Student: The target is the uncharacterized 8.8 kDa protein in the frd-Gp32 intergenic region of Enterobacteria phage LZ1.

Target sequence: MAKVDIDIVDFEYIEEIIRNRYPELSITSVQDSKFWSIQIVVEGPLEDLTRFMANEYCDGMDSEDAEFYMGLIEQ

Starting antibody Fv, numbered sequentially along each chain: VH: QVQLVQSGAEVKKPGASVKVSCKGSGYTFTDYDMHWVRQAPGQRLEWIGEIDPEDGKTKYNQKFKGRVTLTVDISASTAYMELSSLRSEDTAVYYCAREVRYEETVFFDIWGQGTLVTVSS VL: DVVMTQSPLSLPVTPGEPASISCRSSQSKSKLMPPSIFNWYLQKPGQSPQLLIYGVTNRASGVPDRFSGSGSGTDFTLKISRVEAEDVGVYYCMQALPHRATFGQGTKVEIK

Backbone model:
């Protein structure tokens, strides 16, 4: 099992995406962020979490920035 | 008056560790995150990491790859930064800085006086 | 890593004249991540850094109104309308995001 701690600006959208496209992932923590956003922890199988981060969170990033955020995944 | 007072200069050999302290006074220590920033001679400021003193949660600059540990002693209103496996490139002035959150911004309002760490053989 | 690029790196000025410092961030964005926070710090000779501008445009307490900040996206500017001798030092822009805080190279302002 792997996890990632990230800040997001649209919780309902993320929740819907996880439910519909990444059912093996779960959101295990939700709290307000000092960046006036929502801090979440997403947990699940490494392959699914990697796919979620690459395709959803990092969508639109250049490769150097995407590599940084992919590196936040913890096993 | 709000102050951050750091421990004194250190001279270390490569491979050693250093632990720098930062004592806060004049404010409620647990209300503000503490950050650590360093500056090598003639170089830019470089962020090391942050700690929430209330729960001990940390975030680190990945460049330090597990060599840094941030801790607090709430009863002493003191934050600590420990950097291990020192290299000559770690020679720098190390600062602690208090984080303030205000109206959709985050900034460092008070900085410690800095602690020179020299790493030489 | 995020690169914060300041220009110029050295800025000799005559007292009473304006100065302008620019800063650009290499950070790319996605729709889901929060926006960056941008600040300016001044490090006077022999001193710790001190907050000058927070949140792009807001002067910190005690900062004279000859200092102003502006910008959006990845491009930010600090202006000093009339430089005074006490303004010498190194000016740093800084970007903050979750997990990422990066300072620019610094701009050394000095009297010529």
């Amino acid at each position: 099992m792997a996890k990632v701690d990230i800040d997001i600006v649209d919780f309902e959208y993320i929740e819907e995406i996880i439910r519909n496209r990444y059912p093996e992932l779960s959101i295990t923590s939700v709290q307000d962020s000092k960046f006036w956003s929502i801090q979440i922890v997403v947990e699940g199988p490494l392959e699914d979490l990697t796919r979620f981060m690459a395709n959803e969170y990092c969508d639109g990033m250049d490769s150097e920035d995407a590599e940084f955020y992919m590196g936040l995944i913890e096993q | 008056q709000v102050q951050l007072v750091q421990s004194g200069a250190e001279v270390k050999k490569p491979g050693a560790s250093v632990k720098v302290s930062c004592k806060g006074s004049g404010y409620t220590f647990t209300d503000y995150d503490m950050h650590w920033v360093r500056q090598a001679p003639g170089q830019r400021l470089e962020w090391i990491g942050e700690i929430d003193p209330e729960d001990g949660k940390t975030k680190y600059n990945q460049k330090f790859k597990g060599r840094v540990t941030l801790t607090v002693d709430i009863s002493a209103s003191t934050a600590y930064m420990e950097l291990s496996s020192l290299r000559s490139e770690d020679t720098a002035v190390y600062y602690c800085a208090r984080e303030v959150r205000y109206e959709e911004t985050v900034f460092f309002d008070i900085w410690g006086q800095g602690t020179l760490v020299t790493v030489s053989s | 890593d995020v690169v914060m690029t300041q220009s110029p790196l050295s800025l000799p000025v005559t007292p009473g004249e304006p100065a302008s410092i620019s800063c650009r961030s290499s950070q790319s964005k996605s729709k889901l991540m929060p926006p960056s926070i941008f600040n300016w710090y001044l490090q006077k000779p022999g001193q710790s850094p001190q907050l000058l501008i927070y949140g792009v445009t807001n002067r910190a307490s005690g900062v004279p109104d000859r200092f102003s900040g502006s910008g959006s996206g990845t491009d930010f500017t600090l202006k000093i309308s009339r430089v005074e001798a006490e303004d010498v030092g190194v000016y740093y822009c800084m970007q903050a995001l979750p997990h990422r805080a990066t300072f620019g190279q610094g701009t050394k302002v000095e009297i010529k």

All structures and binding effects here are predicted rather than measured. What does VL S28N+R100H do?

Tutor: Predicted binding is reduced. In CDR-L1, VL S28 hydrogen-bonds to target D62 and D65, which asparagine only grazes. In CDR-L3, histidine keeps VL R100's contact with target F68 but loses its salt bridge to D65. Either loss could be responsible.

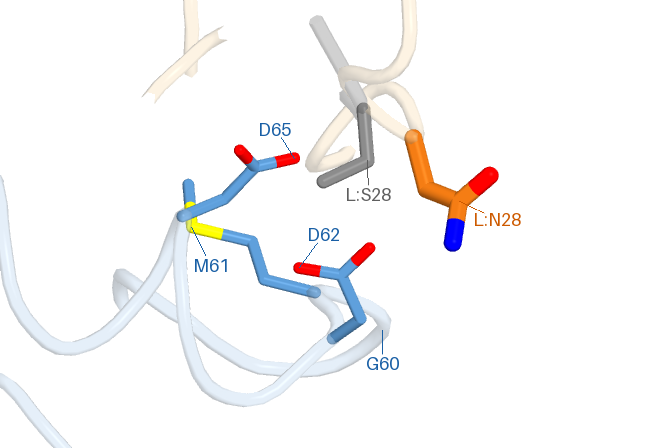
VL S28N near target G60, M61, D62 and D65, with the old side chain gray, the new one orange and target residues blue. The close-ups each come from a single predicted structure, whose polar contacts are dashed; a bond that most other predictions lack is treated as absent in the text.

Student: What about VL Q27H?

Tutor: Computed binding goes down. This CDR-L1 histidine gains a hydrogen bond to target Y69, but VH V106 loses target W36 and VL A96 loses target F35, which may outweigh it.

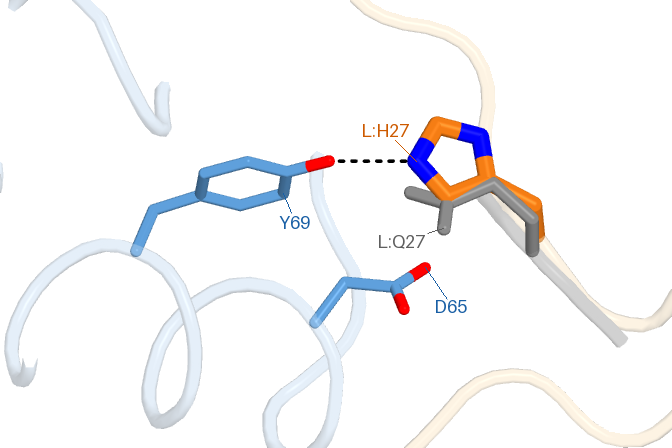
VL Q27H beside target D65 and Y69.

Student: And VH E99W + VL L97K?

Tutor: Predicted binding is improved, making this the best design so far. VL L97 hardly reaches the target, whereas lysine forms a salt bridge with target D65 and lies against Y69. In CDR-H3, tryptophan trades a salt bridge to target K34 for contact with the F35 ring. Either could help, and both carry forward.

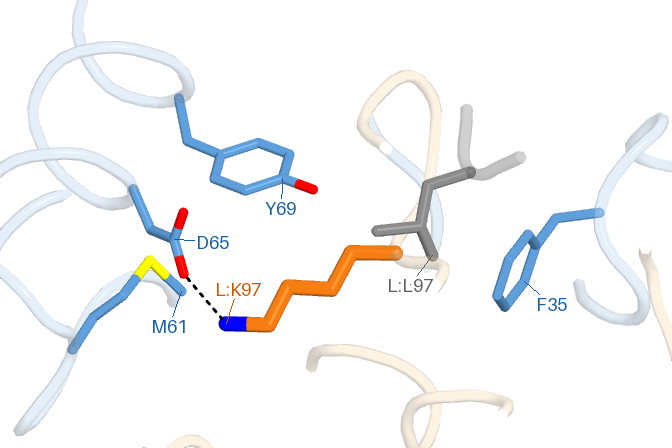
VL L97K with target F35, M61, D65 and Y69.

Student: What happens with VL M33A?

Tutor: It is probably a weaker binder, by prediction. This CDR-L1 methionine spans target Y57 and Y69, while alanine reaches only Y57, presumably leaving hydrophobic surface uncovered.

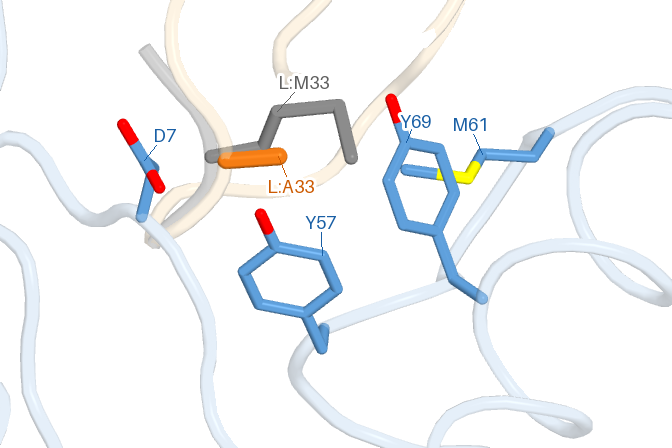
VL M33A among target D7, Y57, M61 and Y69.

Student: How does VL S30A fare?

Tutor: Predicted binding is essentially unchanged, so serine stays. Hydrogen bonds to the target backbone at E56, Y57 and D59 give way to contact with M61. New contacts elsewhere, including a salt bridge from VH R101 to target D32, may compensate.

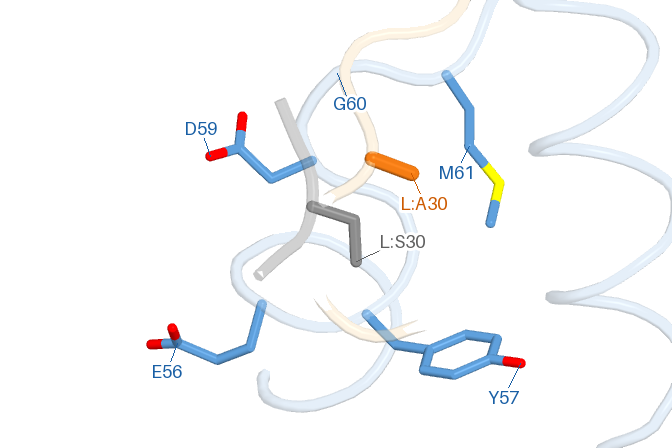
VL S30A beside target E56, Y57, D59, G60 and M61.

Student: And VL P34A+H99N?

Tutor: Computed binding probably goes down. VL P34 nestles against target D7, I8, V9, F35 and S37, and alanine retains only F35. Asparagine largely gives up VL H99's contact with target F68. Looser packing at either site could explain it.

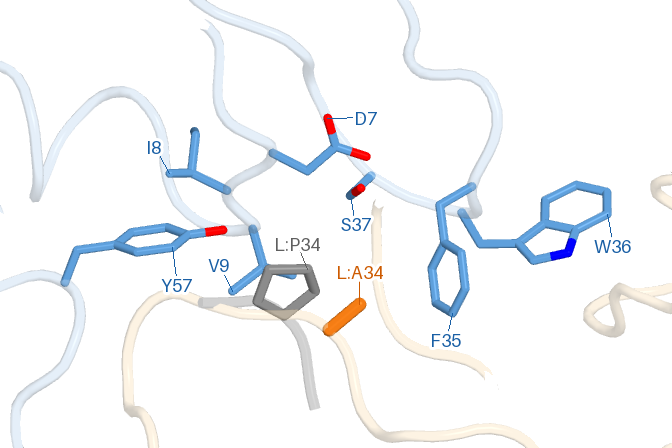
VL P34A with target D7, I8, V9, F35 and S37.

Student: What does VL K29R do?

Tutor: It leaves predicted binding about the same and is not kept. A backbone-to-backbone hydrogen bond shifts from target D59 to G60, and such bonding plausibly works with either long, basic side chain.

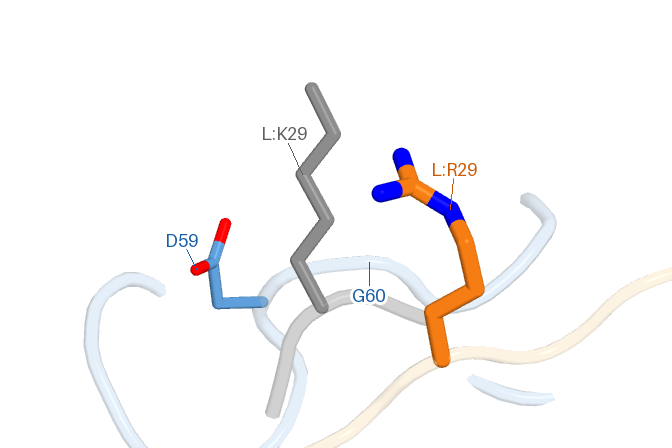
VL K29R beside target D59 and G60.

Student: What about VL M33F?

Tutor: This variant is expected to be a stronger binder and becomes the best design so far. Phenylalanine keeps the contacts with target Y57 and Y69 and adds M61. Together with the alanine result, that suggests this hydrophobic patch rewards fuller coverage.

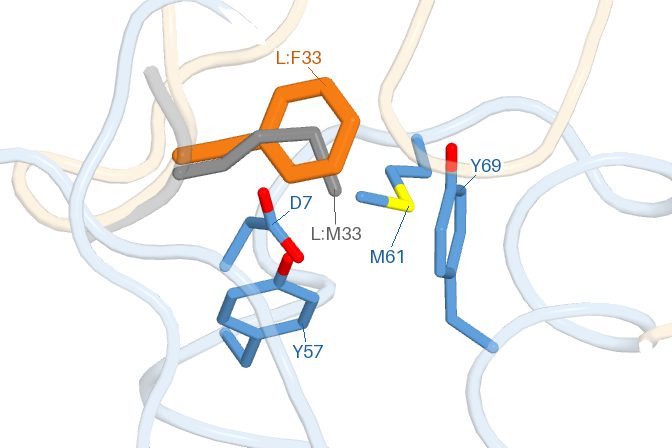
VL M33F among target D7, Y57, M61 and Y69.

Student: And VH R101K?

Tutor: Computed binding holds roughly steady, so arginine stays in CDR-H3. Lysine preserves the charge, the hydrogen bond to the target's S33 backbone and the contacts with K34 and F35. An added bond to the F35 backbone brings no evident gain.

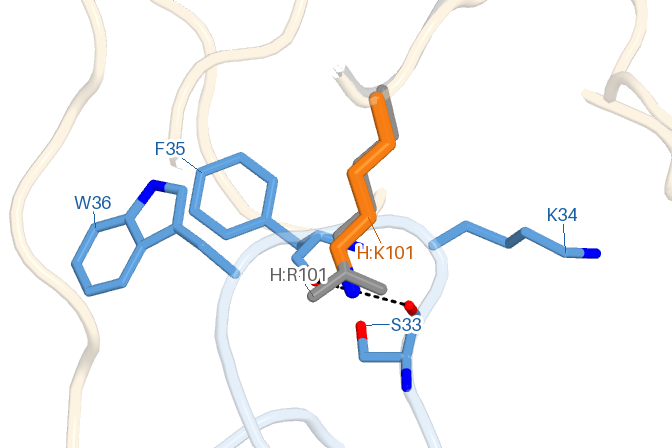
VH R101K with target S33, K34, F35 and W36.

Student: How does VH E104R + VL P98F fare?

Tutor: Predicted binding is greatly reduced, which the local contacts don't explain. Arginine still meets target W36, adding a backbone hydrogen bond, and phenylalanine keeps proline's partners, adding target S37. Elsewhere, VH D33 loses its salt bridge to target K34, though VH E54 gains one. The reversed charge or the extra bulk may unsettle the loops.

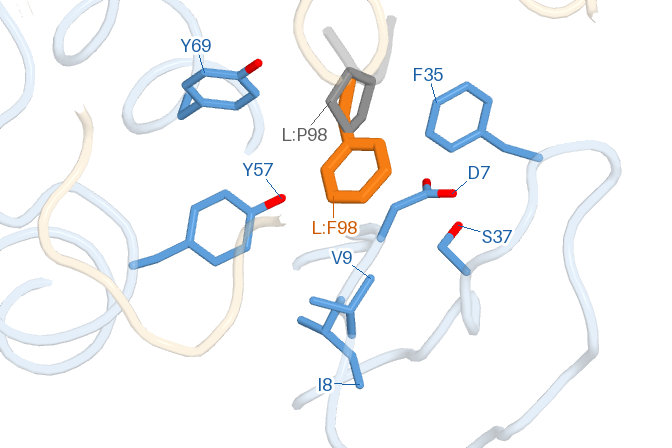
VL P98F near target D7, F35, S37 and Y69.

Student: What happens with VL K31Y?

Tutor: Computed binding goes down. Both side chains rest against target Y13, so the cost may be indirect: VL P34 loses target I8, and VH W99 loses target F35.

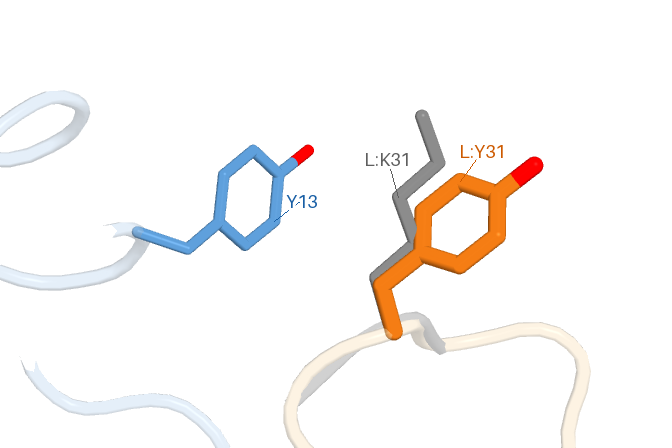
VL K31Y beside target Y13.

Student: And VL H99R?

Tutor: Computed binding goes up, and this is now the best design so far. Histidine hydrogen-bonds to target D7 and touches F68. Arginine keeps F68, forms salt bridges with D5 and D7, and bonds to the D5 backbone. Its reach and positive charge seem well suited to this acidic strand.

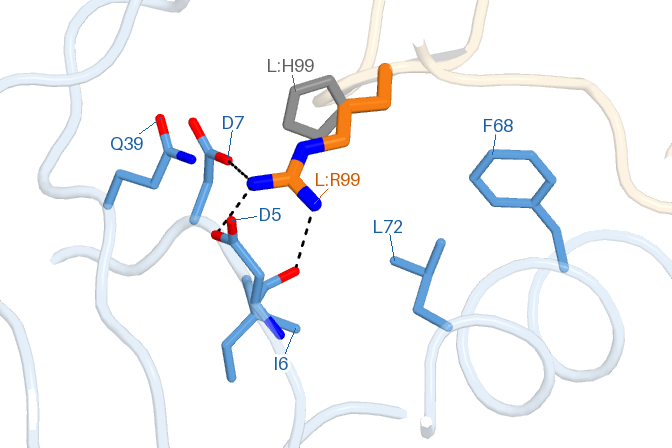
VL H99R with target D5, D7 and F68.

Student: What about VL L32I+P34H?

Tutor: It is expected to be a much weaker binder. Isoleucine keeps the backbone bond to target V9 but exchanges I17 and F52 for I8 and Y57. Histidine bonds to the target's W36 backbone but loses proline's contacts with D7 and I8. VL S28 and K29 also lose their bonds to target D59, suggesting that one or both mutations reseat CDR-L1.

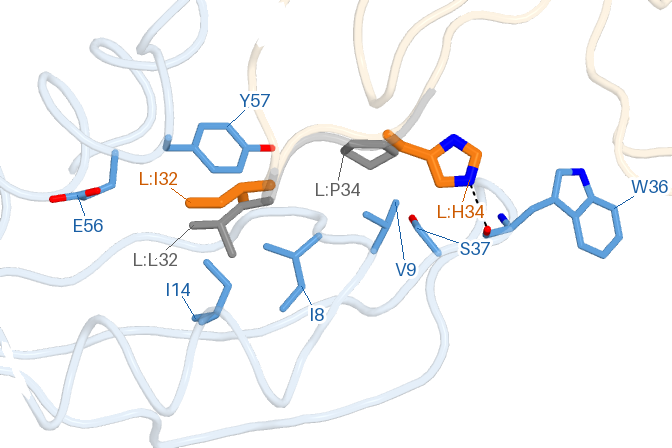
VL L32I+P34H among target I8, V9, I14, W36, S37, E56 and Y57.

Student: What does VH R101E + VL F33L do?

Tutor: Computed binding drops sharply. Glutamate loses arginine's hydrogen bond to the target's K34 backbone and its contact with W36, while leucine falls short of target Y69. The salt bridges from VH D33 and D52 to target K34 also disappear.

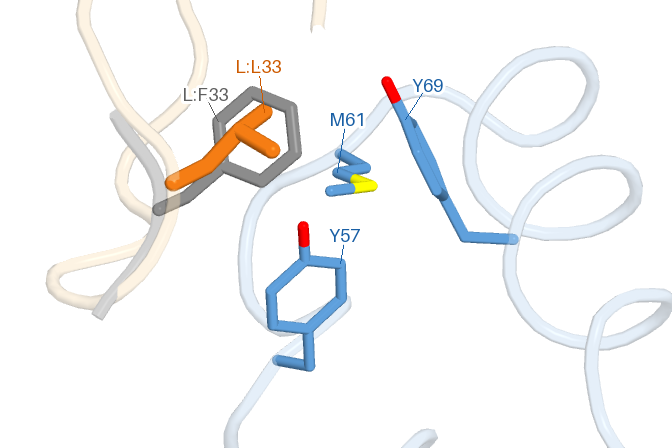
VL F33L with target Y57, M61 and Y69.

Student: And VH R101E alone?

Tutor: Predicted binding is reduced, though less severely. Glutamate gains a salt bridge to target K34, but VH D52 loses its own, and arginine's bond to the target backbone and contact with W36 are gone. Another acid may merely compete for that lysine. The milder loss suggests that VL F33L added to the pair's cost.

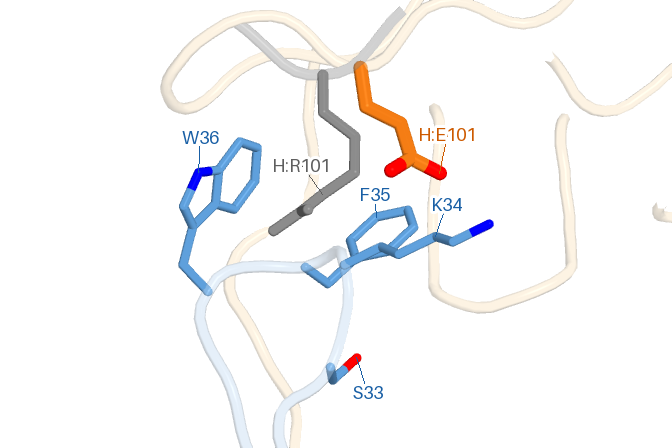
VH R101E near target S33, K34, F35 and W36.

Student: How does VH D33R + VL K97V fare?

Tutor: Computed binding goes down steeply. In CDR-H1, arginine removes the salt bridge to target K34 and brings a like charge near it. Valine removes the bridge to target D65. Both charge pairs may matter, but this variant cannot separate them.

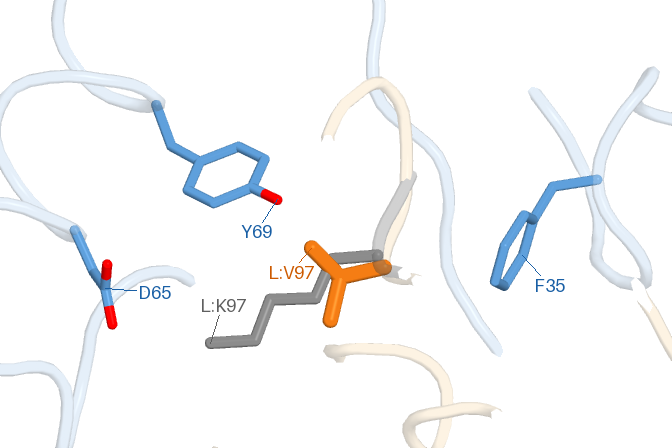
VL K97V with target F35, D65 and Y69.

Student: Which design is best overall?

Tutor: The one carrying VH E99W and VL M33F+L97K+H99R. Its predicted binding is greatly improved over the start, and its interface is modelled with confidence.

Final sequence: VH: QVQLVQSGAEVKKPGASVKVSCKGSGYTFTDYDMHWVRQAPGQRLEWIGEIDPEDGKTKYNQKFKGRVTLTVDISASTAYMELSSLRSEDTAVYYCARWVRYEETVFFDIWGQGTLVTVSS VL: DVVMTQSPLSLPVTPGEPASISCRSSQSKSKLFPPSIFNWYLQKPGQSPQLLIYGVTNRASGVPDRFSGSGSGTDFTLKISRVEAEDVGVYYCMQAKPRRATFGQGTKVEIK

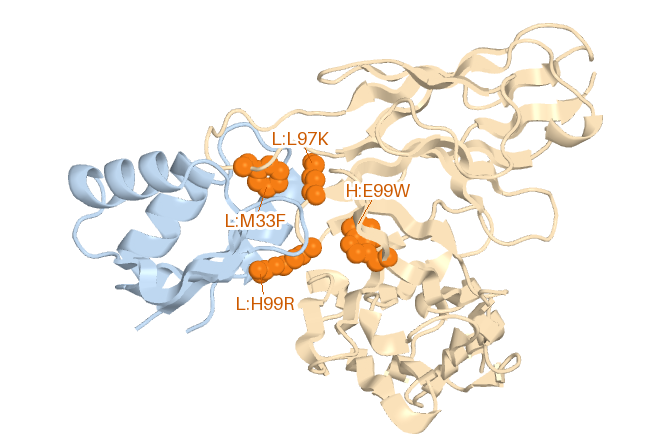
The final complex, with the target pale blue, the binder pale orange and side chains that differ from the start as orange spheres.

Student: What does this target want from a binder?

Tutor: The predictions favor a close hydrophobic fit from CDR-L1: an aromatic ring at VL 33 across target Y57, M61 and Y69, leucine at VL 32 against target Y13, I14, I17 and F52, and proline at VL 34 by target V9 and F35. The evidence for the leucine and proline comes from paired mutations.

They also favor complementary charges, most clearly arginine at VL 99 facing target D5 and D7. Paired mutations suggest keeping VL K97 and R100 at target D65, and VH D33 at target K34. VH 101 suits either arginine or lysine, while VL 29 tolerates arginine and VL 30 alanine.

They argue against shrinking VL 33, placing an acid at VH 101, or introducing VL Q27H, VL K31Y or the pair VH E104R + VL P98F. A new hydrogen bond or salt bridge is no guarantee of better predicted binding when contacts around it are lost.